# Designing a minibinder against a Sphingomonas SecDF P1 head subdomain protein

A phenylalanine on a β-strand offered the binder an aromatic surface amid charged side chains and glycine-containing loops. It belonged to the target, a SecDF P1 head subdomain domain-containing protein from Sphingomonas.

Target sequence: MRTLALAALLAYPAMAIASTPADLLTIGGAAFPQTDILDARATSDGTGMPNIFVTMTPAAAKRLASISKANIGKPIAIAIGNTVLMNPVVRDEITGGVIEISGIASFDAAASMARRISGKDPLPESTDE

Starting 72-residue minibinder: QQELGFSLREAIYAAENYREEGEEAAELARGNLEAALRRYRRGAGDEENREEAERLRRKAERLIRRIIREAQ

Folding the sequences together gives this model.
């Protein structure tokens, strides 16, 4: 019964975006679909609290750099679907293609959200000695 | 006030994700590793285990050297 108003969706190109899927990551209102995501995983921050680490493709990294540069000094919303996860203030252009999403209630929730963001399991840990 | 940033562990994982993704990805990986190292050296690192934090620091530095070497 979820407001089948989602019918407004069908203007999007086949490669890009479903209208408001529960899995769609947005940053500053710009969509980053699963094809933009190389890896997402649950991890802990410096206080041991759960967070999500997202690694984007190089092409998506350029889009994130442009968005962050345009918003220096302003908060931007980072959301999955219609759930806002955080509103960090942008201090500098983000050129590294990586974001860390904090404020997650549990590691299980972070892992579930990471899987939704990337559409796949996290990449294996390094076996480098 | 919250900032976008990440740990040595996350920078290392990102570098592994970017492996074999070309020159732009390698530059991103190196920048991420260097940023995490600067954060660690300023005492802003958040690894609770000192021995593990030092292991990650050494690994981050090895990865940077590898990226520089492979760019030649």
């Amino acid at each position: 019964m979820r407001t089948l108003a989602l019918a407004a969706l069908l203007a999007y190109p086949a490669m890009a975006i479903a209208s408001t899927p529960a899995d769609l990551l947005t940053i500053g209102g710009a969509a980053f679909p699963q094809t933009d995501i190389l890896d997402a995983r649950a991890t802990s921050d410096g206080t041991g609290m759960p967070n999500i680490f997202v690694t984007m493709t190089p092409a998506a990294a350029k889009r994130l750099a442009s968005i962050s540069k345009a918003n220096i000094g302003k908060p931007i919303a980072i959301a999955i679907g219609n759930t806002v996860l955080m509103n960090p203030v942008v201090r500098d252009e983000i050129t590294g293609g990586v974001i860390e999403i904090s404020g997650i209630a549990s590691f299980d929730a972070a892992a579930s959200m990471a899987r939704r963001i990337s559409g796949k399991d996290p990449l294996p840990e390094s076996t480098d000695e | 006030q919250q900032e976008l940033g990440f740990s040595l562990r996350e920078a290392i994982y990102a570098a592994e994700n970017y492996r074999e993704e070309g020159e732009e990805a390698a530059e991103l990986a190196r920048g991420n590793l260097e940023a995490a190292l600067r954060r660690y050296r300023r005492g802003a690192g958040d690894e609770e285990n000192r021995e593990e934090a030092e292991r990650l620091r050494r690994k981050a530095e090895r990865l940077i050297r590898r990226i520089i070497r492979e760019a030649q």

In the starting model, that phenylalanine, F53, lay against binder F6 and E10. The binder's N-terminal loop reached target P88 and R91, helix 1 crossed the strands, and helix 2 met target P58 and G96. Every structure and outcome here reflects a computer prediction of the interface, and none was measured in a laboratory.

1. L28K scored far below the starting design. The leucine, in binder helix 2, had rested against target P58 and G96, and with lysine the binder could not be placed reliably. A charge was probably hard to accommodate on this largely nonpolar patch.

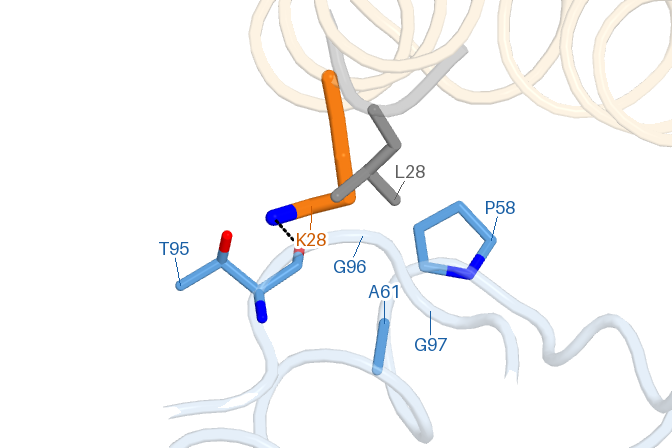
L28K near target P58, A61 and G96, with the old side chain gray, the new one orange and target residues blue. In every panel, a dashed line is a polar contact in that particular model; the description keeps to bonds found in a majority of the models.

2. Q2E scored above the starting design and was kept. Neither side chain held a consistent target contact from this spot in the binder's N-terminal loop, so the contacts did not explain the gain.

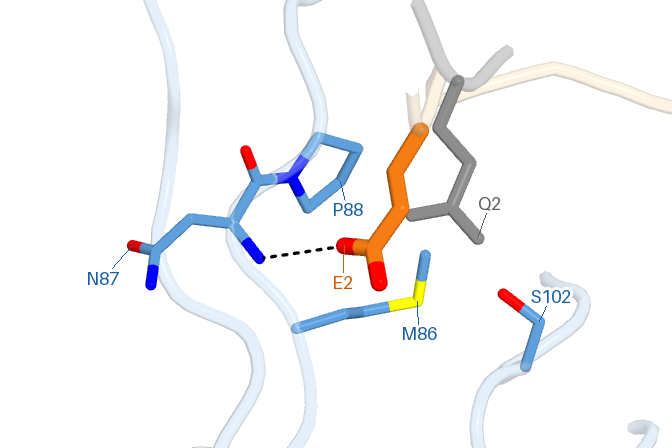
Q2E with target M86, N87, P88 and S102.

3. With N32Y, the binder scored below the best design so far. The helix 2 asparagine had nestled against target G96 and hydrogen-bonded to its backbone. The variant adopted a different pose, in which tyrosine touched target F53 and hydrogen-bonded to E125. The ring may have been too large for the original niche.

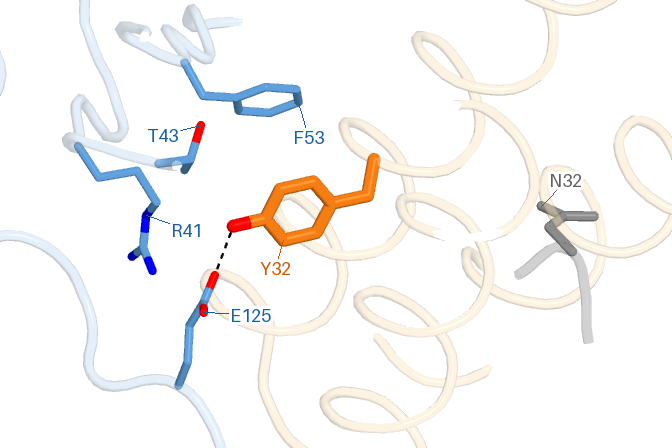
N32Y with target R41, T43, F53 and E125, the old binder superimposed on the new pose.

4. A14I fell far below the best design so far. Alanine in binder helix 1 had sat against target F53, whereas isoleucine left the binding arrangement uncertain. Both are nonpolar, which suggested that the branched side chain lacked room.

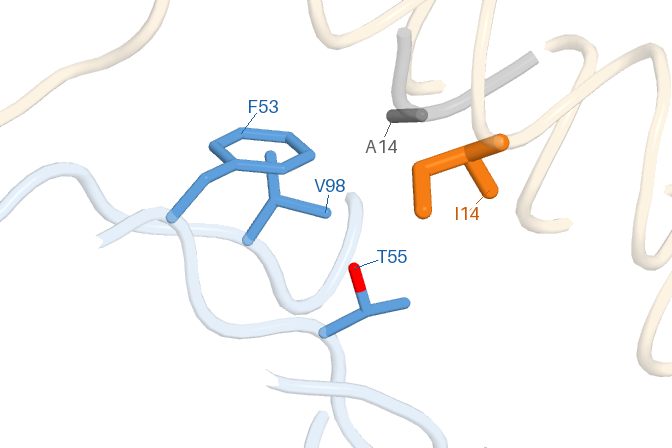
A14I beside target F53, T55 and V98.

5. A25K scored below the best design so far. This helix 2 alanine had only grazed target P58, yet lysine yielded no dependable model of the complex. So faint a contact explained little, although a long, charged side chain might have hindered the helix's approach.

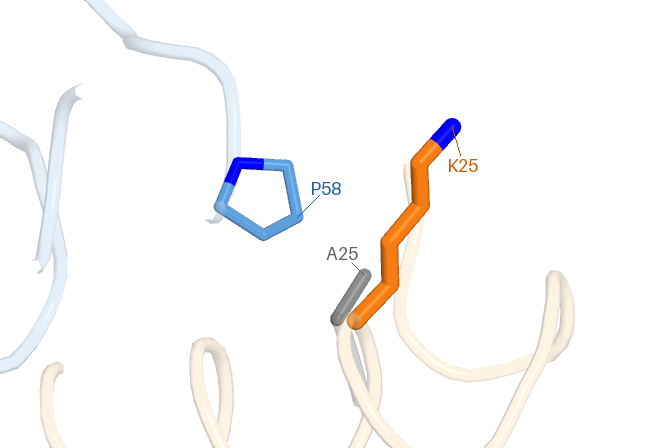
A25K beside target P58.

6. E24Q came in above the best design so far and was carried forward. The helix 2 glutamate had touched target P58 and formed a salt bridge with K62, and glutamine retained only the proline contact. Elsewhere, binder Q1 gained contact with target V89, and binder N17 a hydrogen bond to target R41. Exposed salt bridges compete with water, so this one may have been worth little.

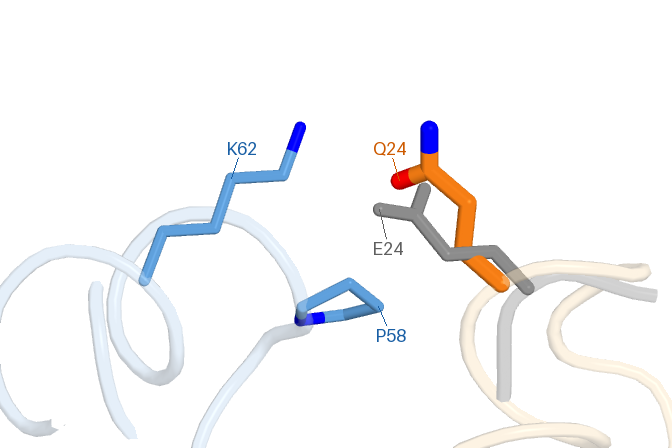
E24Q with target P58 and K62.

7. Y13W scored above the best design so far and joined the retained mutations. In the preceding model, this helix 1 tyrosine had contacted target T43, F53 and E125, while tryptophan lay against R41 and F53. Its broad ring plausibly suited the arginine and phenylalanine together. Binder L4 and G5 also gained main-chain hydrogen bonds with target V89 and E100, respectively, and L4 reached target V90. These gains may have outweighed the lost contacts of binder E16 with target S126 and binder N17 with target D39.

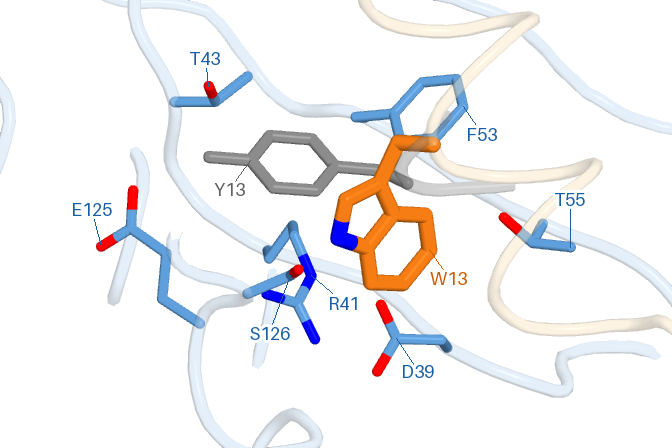
Y13W among target R41, T43, F53 and E125.

8. N32H landed far below the best design so far. The binder's asparagine had hydrogen-bonded to the backbone of target G96 and touched V98, and histidine gave no trustworthy placement. Histidine can form hydrogen bonds too, but its ring probably could not reproduce the smaller amide's geometry.

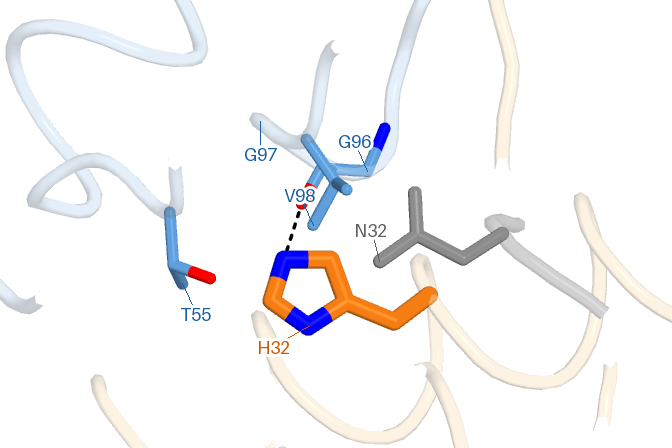
N32H with target T55, G96, G97 and V98.

9. The charge reversal E10K scored far below the best design so far. The helix 1 glutamate had leaned on target F53 and E100, despite sharing the latter's negative charge. Lysine might have seemed complementary, but the prediction no longer settled on a pose. Glutamate's local fit apparently mattered more than the repulsion.

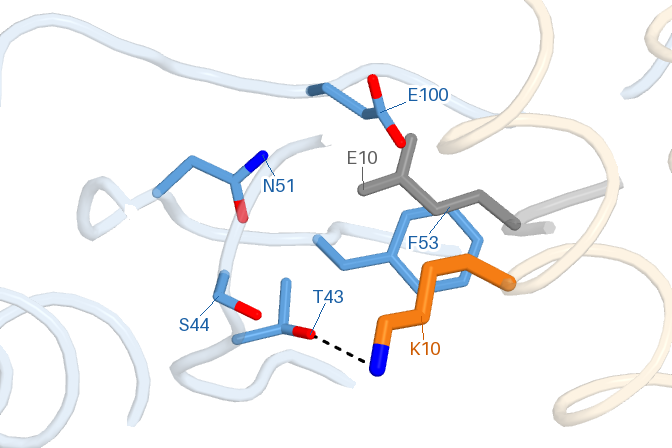
E10K near target T43, N51, F53 and E100.

10. R38D put the binder below the best design so far. Arginine in helix 2 had formed a salt bridge with target D92, whereas the short, negative aspartate found no lasting partner. Binder L4 and G5 also lost their main-chain hydrogen bonds, and L4 traded target V90 for M86. New contacts from binder W13 to target D39 and T55 seemingly did not compensate.

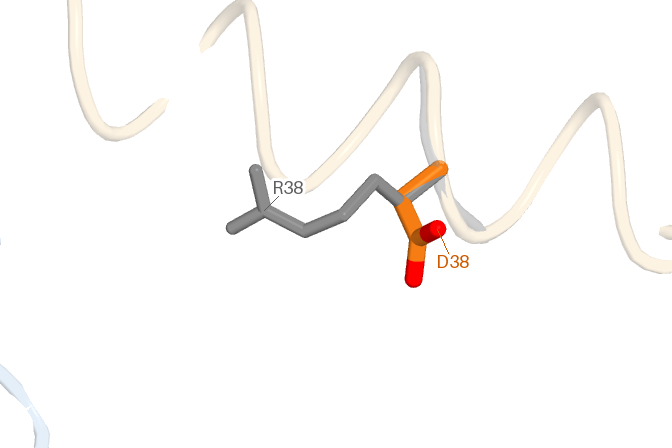
R38D, with the old binder superimposed on the new pose and no target residue near enough to draw.

11. L4R scored about level with the best design so far and was not adopted. The loop leucine had fitted against target P88, V90 and I94, with its backbone bonded to V89. Arginine held no regular contact, and the pose shifted. Binder E2 and E3 lost contacts with the target, while binder W13 gained target T43 and binder E16 hydrogen-bonded to the backbone of target S126. The new interactions may have offset the losses.

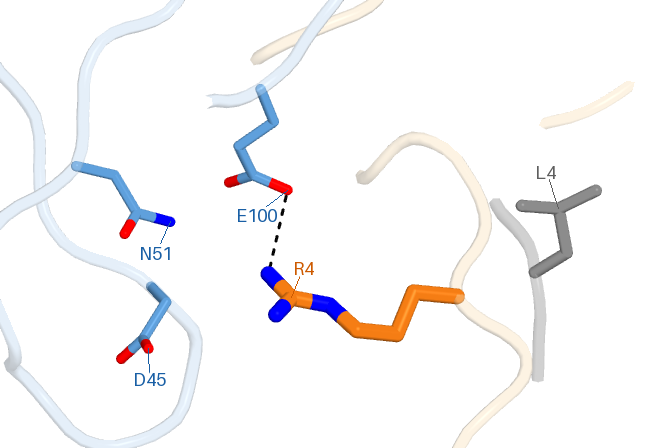
L4R with target D45, N51 and E100, the old binder superimposed on the new pose.

12. E3D scored below the best design so far. Both versions of this binder loop residue touched target R91, and aspartate added a salt bridge to it. The contacts therefore did not account for the decline.

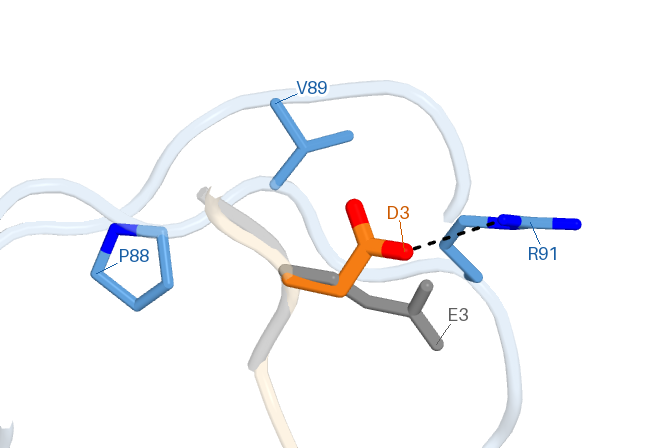
E3D near target P88, V89 and R91.

13. A35V rose above the best design so far and was kept. Alanine in binder helix 2 had scarcely reached target D92, while valine made fuller contact. Its extra methyl groups probably filled a small gap beside the target loop.

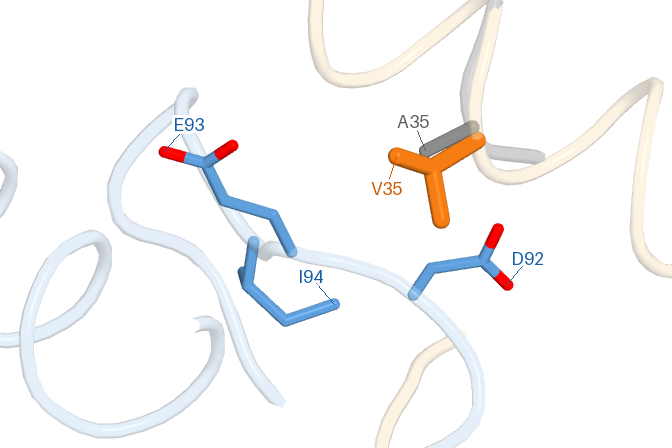
A35V beside target D92, E93 and I94.

14. N32H, now tried alongside V35, again scored far below the best design so far. Asparagine had still been lodged against target G96 and V98, and histidine once more left the pose unresolved. With round 3, this supported a preference for a compact hydrogen-bonding side chain over a ring.

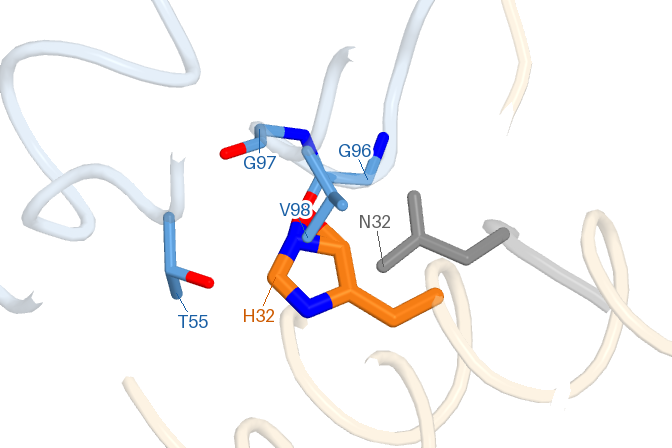
N32H near target T55, G96, G97 and V98.

15. G31I scored far below the best design so far. The helix 2 glycine had just brushed target T95, and isoleucine pressed against it. Binder Y18 gained contacts with target L38 and D39, but binder V35 lost target D92. The added bulk may have propped the helix away from the target loop.

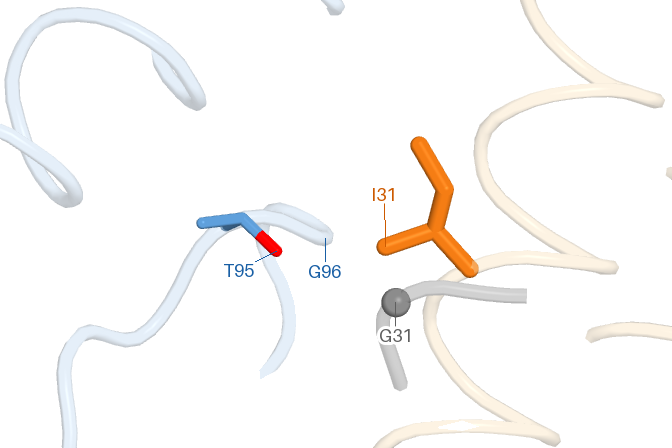
G31I with target T95 and G96.

16. L4T came out far below the best design so far. The binder's leucine had covered target P88, V90 and I94, and threonine produced no reliable complex. Since arginine had been tolerated in round 11, leucine was not indispensable. Perhaps the shorter, polar threonine neither covered this patch nor favored an alternative pose.

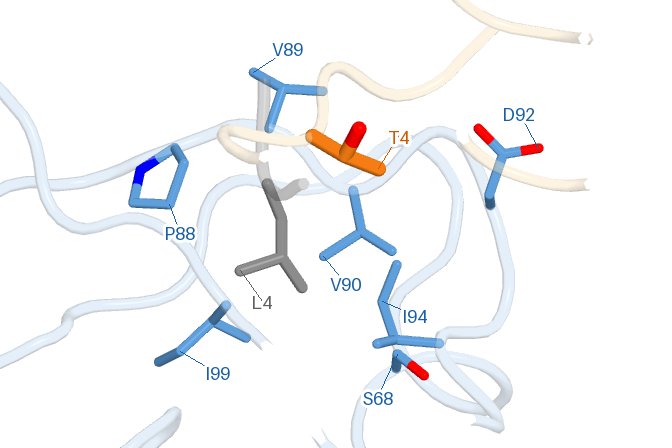
L4T near target P88, V89, V90 and I94, the variant superimposed on the earlier design's pose.

The best design overall came from round 13 and carried Q2E, Y13W, E24Q and A35V. It scored far above the start, and its interface was predicted with confidence.

Final sequence: QEELGFSLREAIWAAENYREEGEQAAELARGNLEVALRRYRRGAGDEENREEAERLRRKAERLIRRIIREAQ

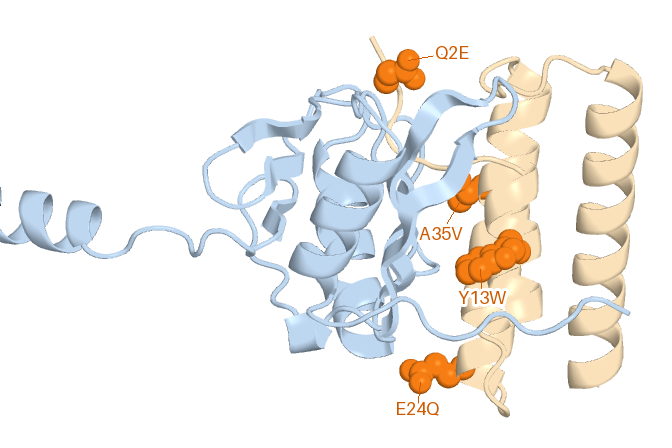
The final complex, with the target pale blue, the binder pale orange and side chains that differ from the start as orange spheres.

For this target, the predictions favored a close fit around F53, supplied by a broad aromatic ring at binder position 13, a small alanine at 14 and glutamate rather than lysine at 10. In the final model, that glutamate also hydrogen-bonded to target T43. The binder's N-terminal loop paired its backbone with target V89 and E100 and set L4 on a nonpolar patch. Glutamate was preferred at binder positions 2 and 3, for unclear reasons.

Along binder helix 2, the predictions favored neutral glutamine at 24 and nonpolar leucine at 28 against target P58, and asparagine at 32 against the backbone of target G96. Valine at binder position 35 and positively charged arginine at 38 suited target D92. The binder changes they argued against were bulk at 14 or 31, rings at 32, lysine at 25 or 28, aspartate at 38 and threonine at 4. A salt bridge alone was a poor guide to predicted binding, since one design improved while losing one and another declined while gaining one.